A nanobody against Csm2, substitution by substitution

The surface this nanobody covers is mostly helical, with a short stretch of loop at one edge, and it mixes exposed hydrophobic side chains with charges of both signs. It belongs to the CRISPR system Cms protein Csm2 from Enterococcus italicus. All structures and binding effects described here are computed, and none has been measured.

The target sequence is: MELAKTKTGEMIDLNFARKVVEENKRVKDNRGRQEIVLFNGLTTSKLRNLLELINHVYTKVYNSDDTTLSEDVRDELEYLKVKFAYESGREPAVRTFIEKTYVDKLVDVVLKKNTKKIFLDYCKYFEALVAYAKFYRMGD

The starting nanobody is: QLQLVESGGGLVQAGGSMRLSCAASRNIKYDVMGWHRQAPGKQRELVAKIFDEVTEYADSVKGRFTISRDNTKNTVYLQMNSLKVEDTAVYYCAALPPRSLGFYWGQGTQVTVSS

Predicted starting complex, target first:
Amino acid sequence: MELAKTKTGEMIDLNFARKVVEENKRVKDNRGRQEIVLFNGLTTSKLRNLLELINHVYTKVYNSDDTTLSEDVRDELEYLKVKFAYESGREPAVRTFIEKTYVDKLVDVVLKKNTKKIFLDYCKYFEALVAYAKFYRMGD
Amino acid sequence: QLQLVESGGGLVQAGGSMRLSCAASRNIKYDVMGWHRQAPGKQRELVAKIFDEVTEYADSVKGRFTISRDNTKNTVYLQMNSLKVEDTAVYYCAALPPRSLGFYWGQGTQVTVSS
């Protein structure tokens, strides 16, 4: 998986997905009960909303035999960037998540390279982010 | 659809060892996997969880239990050593896929530790 590099040259891959979630995890005491806070307050509901933005496009691409992205898929990816910007403006936790994980900027990489493979790699990266977030909250 | 089938439970003497297996009906590479247990009259509790190479354990089982997985067999394991009577419970395999908000559960396997 070779999506892109961070500003400091770190490869954005499945290992990076683990690290960025771990770096944005805190333990908070709530009336004697410890709870995990991710990305300064990213909730399960907000995480679900982000997943829903991607699932629609994922299904179209996964079921396609094409090695490049259709114009319809490309239009949906351009709109996905708009939705990420909107959610970032509304919700500080979503903004932190998007900024720390590069999920909005990686859409531009997918659009530039324009391959089914790169889009599916982006989806795997996003799935890893979600899995690590769920891992740290499992047990509650 | 994801189906989980636990096996390996039974009767064991205190101080003994036992290995539980959980076979999944599909690839679980991207799922958060865990073992939970429910003792008589108690609430179900997390015992161990694993994703990728990262594991975490309940304090009550640290150093005695080891969770592992074999992705080529779509199987998760719980190695239980130095068993105590208080480890007696029904053990459940759990999966949390990245695109699901809820757990998938197995039907459970009984572990009984006798003194």

Residues are numbered sequentially along each chain, without an antibody numbering scheme. Initially, the binder's CDR1 and CDR2 loops gather around target Phe135, while CDR3 hydrogen-bonds through its backbone to target Lys134 and reaches across to target Asn55. Each round starts from the best design so far, called the parent.

Round 1 introduces I50F in CDR2 and R99I in CDR3, and the binder is now predicted to bind less readily. In the parent, binder Ile50 only grazes target Phe135, whereas binder Arg99 hydrogen-bonds to target Asn55 and forms a salt bridge with target Glu127. Isoleucine can do neither, which may matter, but the variant has no reliable pose and the two substitutions cannot be separated.

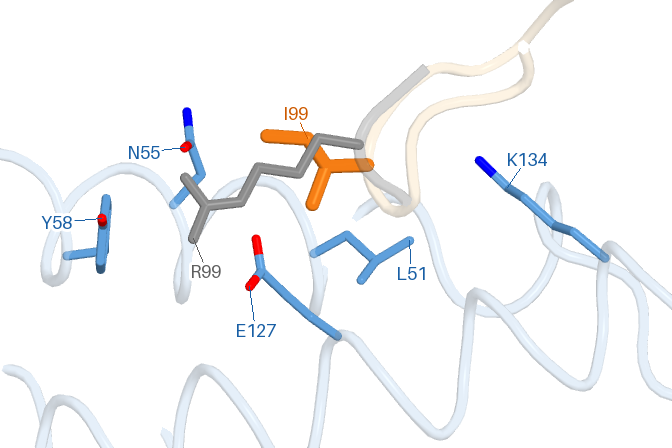
R99I is shown near target Asn55, Tyr58 and Glu127, with the old side chain gray, the new one orange and target residues blue. Each close-up shows one of several predicted models, with close polar atoms joined by dashes; the discussion ignores those that don't recur across predictions.

For the R99Y variant of round 2, we'd expect binding on par with the parent's. The tyrosine replaces the salt bridge to target Glu127 with a hydrogen bond and lies against target Leu51, Ile54 and Asn55. Added nonpolar contact plausibly offsets the lost charge pair. The parent stays.

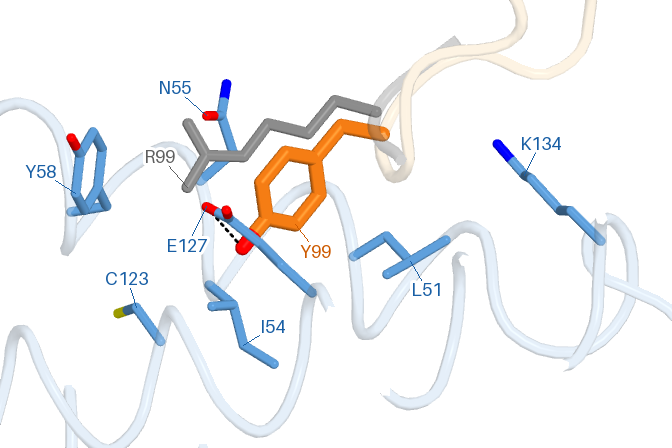
R99Y is shown with target Leu51, Ile54, Asn55 and Glu127.

In round 3, the CDR3 variant carrying P98E, S100W and F103A performs far worse than the parent in the predictions. Binder Pro98 normally rests on target Glu127 and Val130, the backbone of binder Ser100 bonds to target Lys134, and binder Phe103 covers target Met138. No dependable pose emerges. Repulsion from target Glu127, crowding by tryptophan and lost aromatic packing are all possible causes.

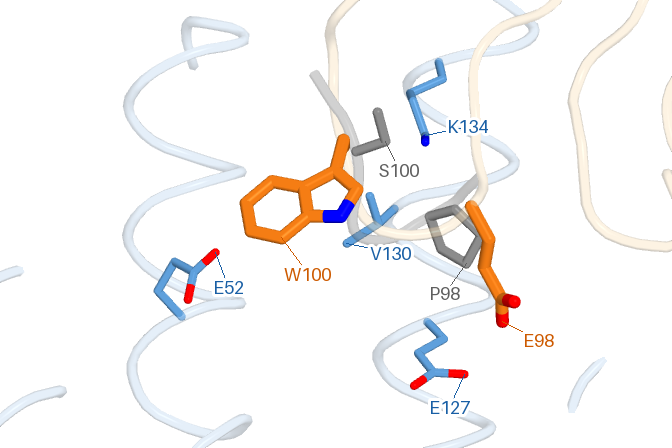
P98E and S100W are shown with target Glu52, Glu127, Val130 and Lys134.

Round 4 pairs P98L with R99Y, and versus the parent it is predicted to bind far better. Binder Leu98 keeps proline's contacts, including the backbone hydrogen bond to target Lys134, and extends to target Leu51 and Ala131. Binder Tyr99 lies along target Leu51 and Glu52 and hydrogen-bonds to target Asn55. Elsewhere, binder Asp52 loses its hydrogen bond to target Tyr132.

Because R99Y alone is neutral, the gain points to leucine, at least with tyrosine beside it. Its longer, branched side chain probably fills a hydrophobic space that proline only partly occupies. This variant becomes the parent.

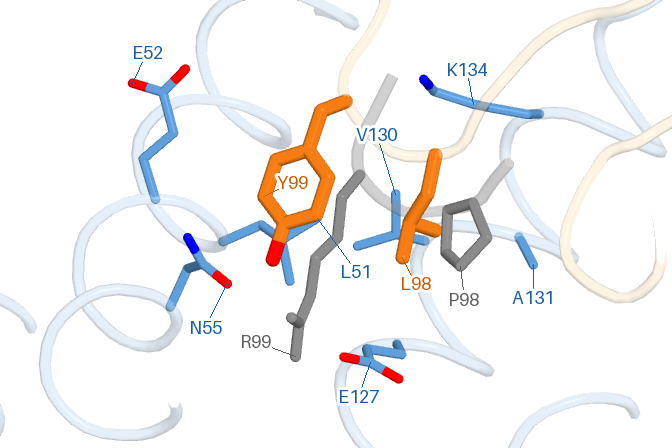
P98L and R99Y are shown with target Leu51, Asn55, Val130 and Ala131.

Round 5 puts V32Y into CDR1, and the modelled binder now engages the target far less readily. Binder Val32 nestles among target Lys134, Phe135 and Met138. With tyrosine there is no trustworthy pose, which suggests that a site suited to a small hydrophobic group has no room for a ring.

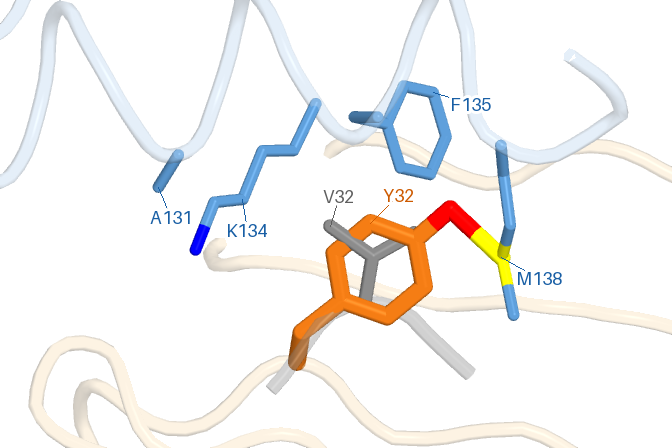
V32Y is shown with target Ala131, Lys134, Phe135 and Met138.

With I50V in round 6, we'd expect binding to match the parent's. Either side chain merely brushes target Phe135, so trimming one carbon changes little there. Binder Tyr99 switches its hydrogen bond from target Asn55 to Glu127, with no apparent net effect. The substitution is not kept.

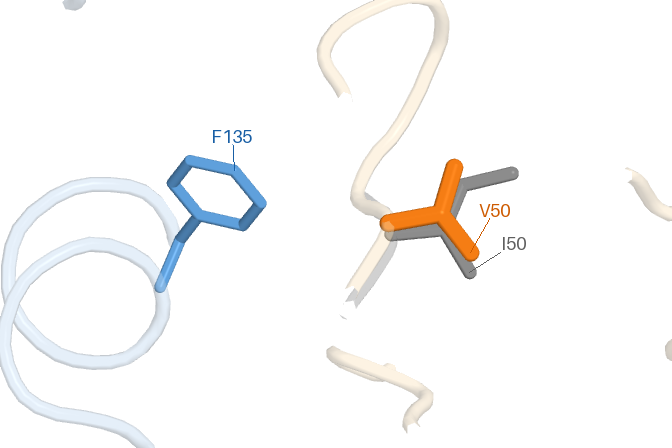
I50V is shown beside target Phe135.

Against the target, round 7's L96E and P97Q variant is computed to perform on par with the parent. Binder position 96 still leans on target Lys134, and position 97 still bonds to it through the backbone. A backbone bond can survive a new side chain if the loop holds its shape, which may explain the tolerance. The glutamate gains no salt bridge, and the parent is retained.

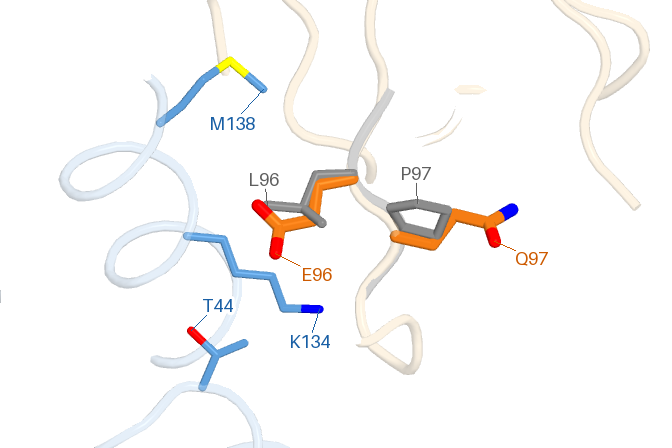
L96E and P97Q are shown with target Thr44, Lys134 and Met138.

Versus the parent, K49M in round 8 is predicted to bind far worse. Binder Lys49, in CDR2, lies against target Phe135 and Met138 while its amino group hydrogen-bonds to the backbone of target Phe135, Tyr136 and Met138. Where a helix ends, as it does here, exposed carbonyls welcome a positive donor. Methionine has similar reach but cannot donate these bonds, a likely reason that the variant finds no convincing pose.

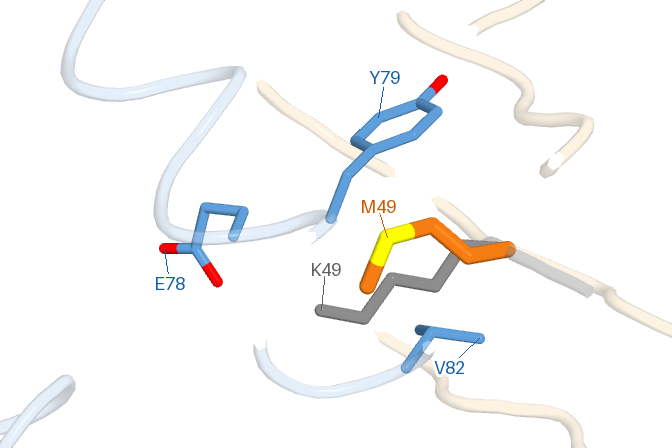
K49M is shown with target Glu78, Tyr79 and Val82, with the parent overlaid on the variant's pose.

Round 9 makes L101D in CDR3, and the binder is now predicted to bind slightly more readily. Binder Leu101 touches target Thr44, Ser45 and Arg48, a polar setting for a hydrophobic residue. Aspartate gives up some of that packing and forms a salt bridge with target Arg48, apparently a better chemical match. It is carried forward.

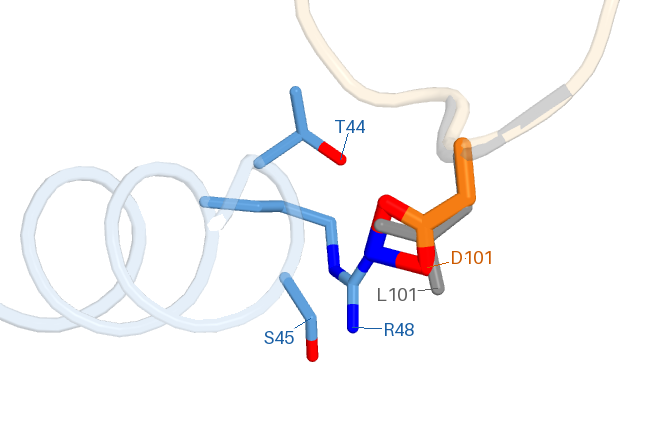
L101D is shown with target Thr44, Ser45 and Arg48.

For round 10's combination of K49W, F51L and D101W, we'd expect binding to be far weaker than the parent's. It removes the lysine that bonds to the target backbone, the ring that sits on target Ala131, Tyr132 and Phe135, and the charge paired with target Arg48. The resulting pose is uncertain, and no single substitution can be blamed.

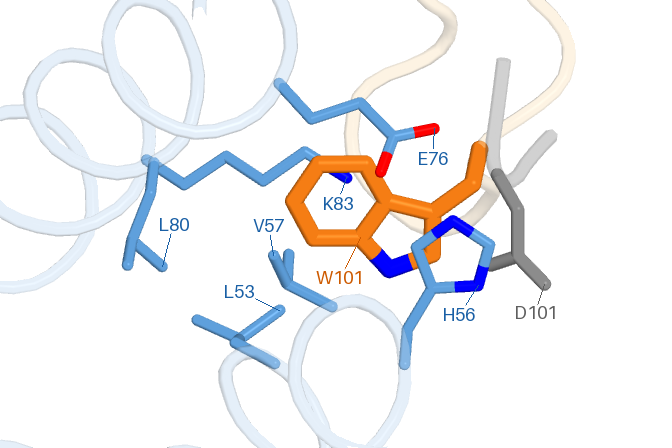
D101W is shown with target Leu53, His56, Val57 and Leu80, with the parent overlaid on the variant's pose.

In round 11, the Y30K and V54A variant performs better than the parent in the predictions. Binder Tyr30, in CDR1, has no consistent partner, but lysine there forms a salt bridge with target Glu127. In CDR2, binder Ala54 keeps valine's contact with target Phe135 and lets go of target Arg18. The new charge pair is an attractive explanation, though the smaller side chain may also help. Both substitutions join the parent.

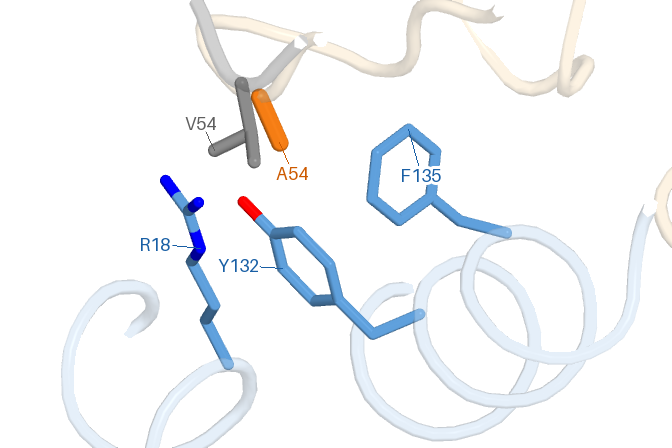
V54A is shown with target Arg18, Tyr132 and Phe135.

Round 12 brings V32D, G34V and D101Q, and the binder is now expected to bind far less readily. Binder Val32 sits in largely nonpolar surroundings, including target Ala131 and Phe135, where burying a charge should be costly. Valine adds bulk where binder Gly34 skims target Met138, and glutamine cannot keep the salt bridge to target Arg48. Without a reliable pose, their shares of the loss are unknown.

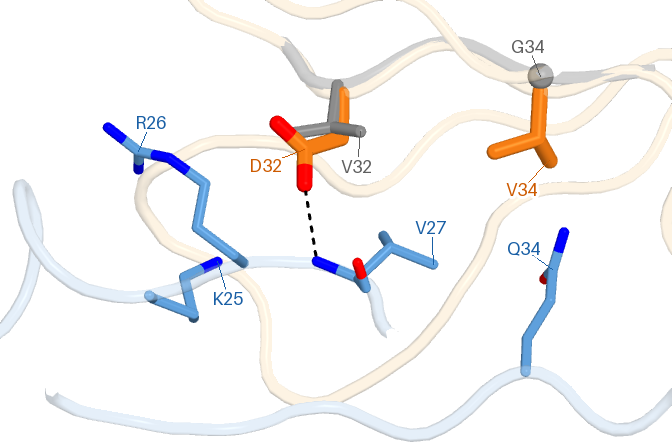
V32D and G34V are shown with target Lys25, Arg26, Val27 and Gln34, with the parent overlaid on the variant's pose.

For D52A, E53D and S100V in round 13, we'd expect slightly stronger binding than the parent's. Binder position 52 remains at the fringe of target Tyr132, binder Asp53 just reaches target Arg18, and binder Val100 preserves serine's backbone bond to target Lys134. These contacts do not explain the small gain. All three substitutions are carried forward.

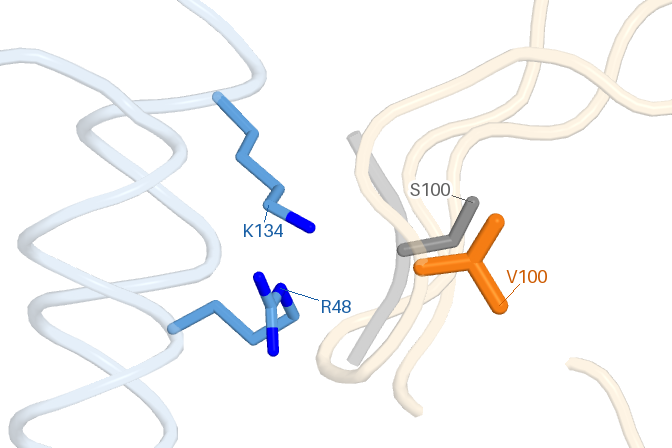
S100V is shown with target Arg48 and Lys134.

Against the target, the F51Y variant of round 14 is modelled to perform about as well as the parent. The binder's ring still rests on target Ala131, Tyr132 and Phe135, and the added hydroxyl finds no hydrogen bond on the target. The shared ring seems to be what counts, and phenylalanine stays.

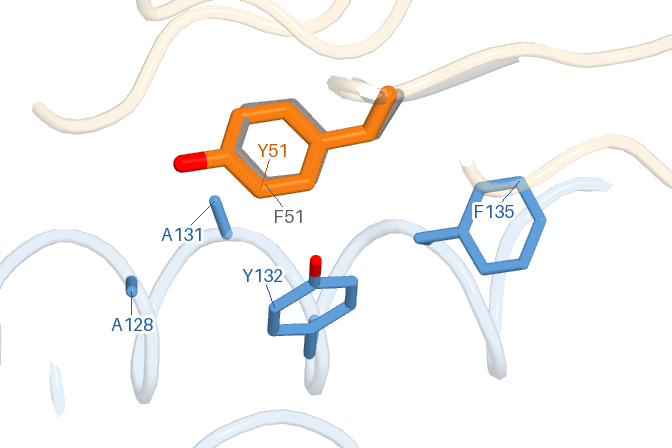
F51Y is shown with target Ala128, Ala131, Tyr132 and Phe135.

Round 15 restores two starting residues with A52D and A54V, and versus the parent it is predicted to bind slightly worse. Binder Asp52 makes no lasting contact, while binder Val54 regains target Arg18. Binder Lys49 loses its bond to the backbone of target Tyr136, but that also happens in neutral rounds, so the contacts give no clear cause. Both alanines stay.

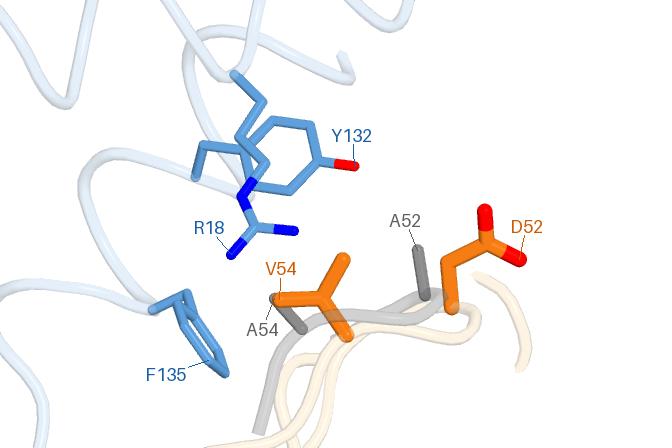
A52D and A54V are shown with target Arg18, Tyr132 and Phe135.

With Y99R and V100G in round 16, the binder is now computed to bind less readily. Binder Arg99 bonds to target Asn55 and pairs with target Glu127, but gives up tyrosine's packing against target Leu51 and Glu52. Binder Gly100 keeps the backbone bond to target Lys134. Since arginine and tyrosine tie in round 2, the loss may reflect a floppier loop with glycine, or a changed setting in which binder Lys30 already pairs with that glutamate.

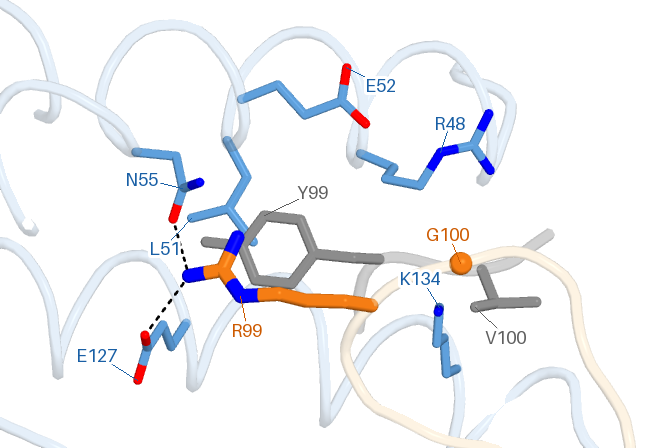
Y99R and V100G are shown with target Leu51, Asn55, Glu127 and Lys134.

For round 17's I50R and D101N variant, we'd expect binding level with the parent's. Even as arginine, binder position 50 hardly meets target Phe135. Binder Asn101 exchanges the salt bridge with target Arg48 for a hydrogen bond, which suggests that a neutral polar partner can serve here. Neither substitution is adopted.

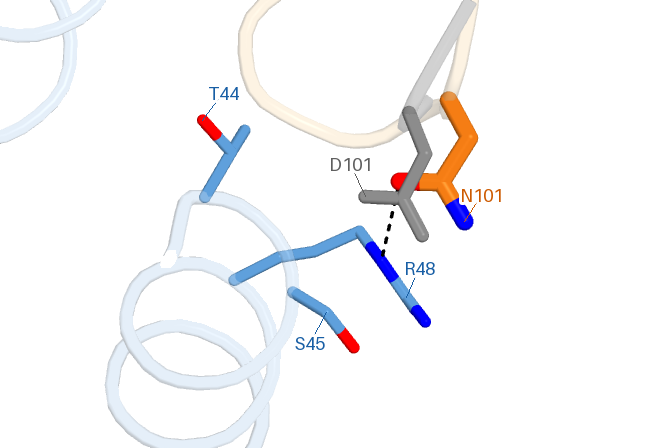
D101N is shown with target Thr44, Ser45 and Arg48.

In round 18, the E56F variant is predicted to perform on par with the parent. Binder Glu56, in CDR2, lies against target Phe135, whereas phenylalanine makes only glancing contact. Placing two aromatic rings near each other does not ensure that they stack. The parent is unchanged.

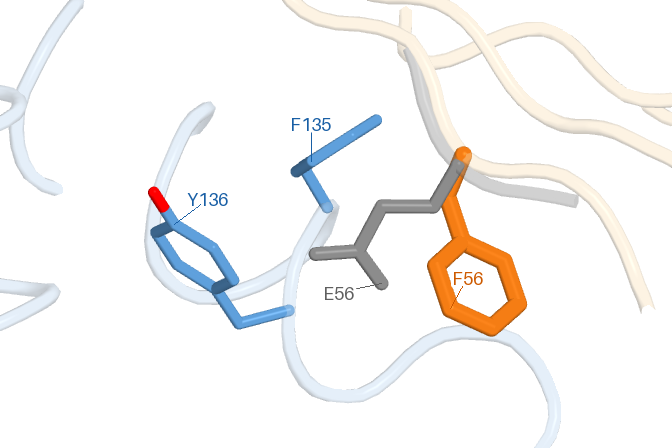
E56F is shown with target Phe135 and Tyr136.

Versus the parent, Y99D with D101S in round 19 is expected to bind worse. Binder Asp99 loses tyrosine's contacts with target Leu51, Glu52 and Asn55 and only skirts target Arg48 and Lys134. Binder Ser101 scarcely reaches target Arg48, and the salt bridge is gone. Both side chains are shorter than those they replace, and either loss could contribute.

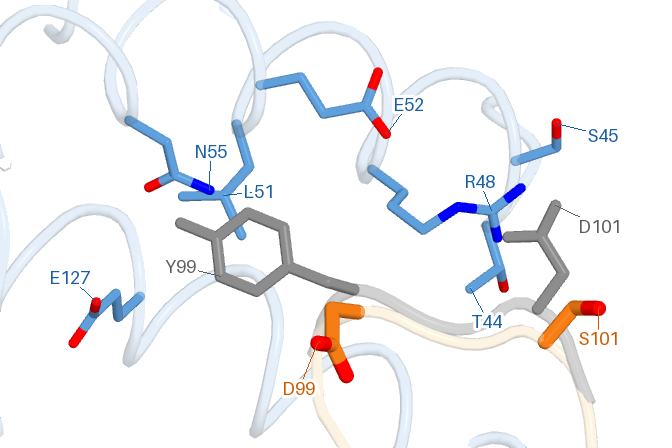
Y99D and D101S are shown with target Arg48, Leu51, Glu52 and Asn55.

The best design overall is the one from round 13, which carries Y30K, D52A, E53D, V54A, P98L, R99Y, S100V and L101D. It is predicted to bind far better than the starting nanobody, and its interface is modelled with confidence.

Its sequence is: QLQLVESGGGLVQAGGSMRLSCAASRNIKKDVMGWHRQAPGKQRELVAKIFADATEYADSVKGRFTISRDNTKNTVYLQMNSLKVEDTAVYYCAALPLYVDGFYWGQGTQVTVSS

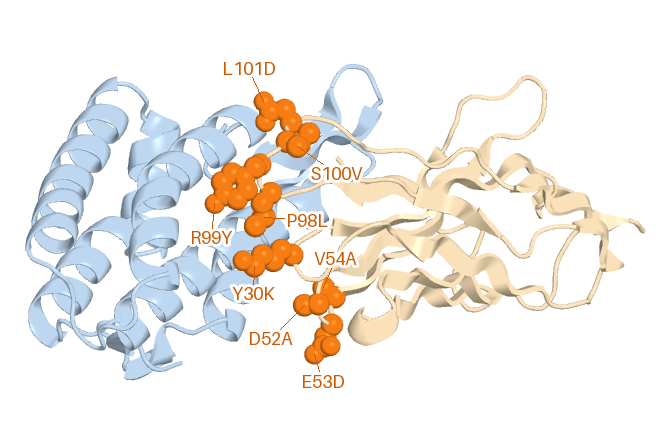
The whole final complex is shown with the target pale blue, the binder pale orange and the side chains that differ from the start as orange spheres.

The predictions favor a binder that fits closely around target Lys134, Phe135 and Met138. That means a small hydrophobic residue at binder position 32, lysine at 49 to bond to the target backbone, an aromatic ring at 51, and a CDR3 backbone that meets target Lys134 at binder positions 97, 98 and 100. The largest predicted gain comes with leucine at binder position 98, beside tyrosine at 99, extending the packing to target Leu51.

Around this core, the predictions favor a polar partner for target Arg48, such as aspartate or asparagine at binder position 101. They also favor binder Lys30 facing target Glu127 and alanines at binder positions 52 and 54, although these are tested only in combinations. They argue against a bulky ring at binder position 32 and against replacing binder Lys49. Less certainly, because the evidence comes from combined substitutions, they also argue against acidic side chains at binder positions 32, 98 and 99.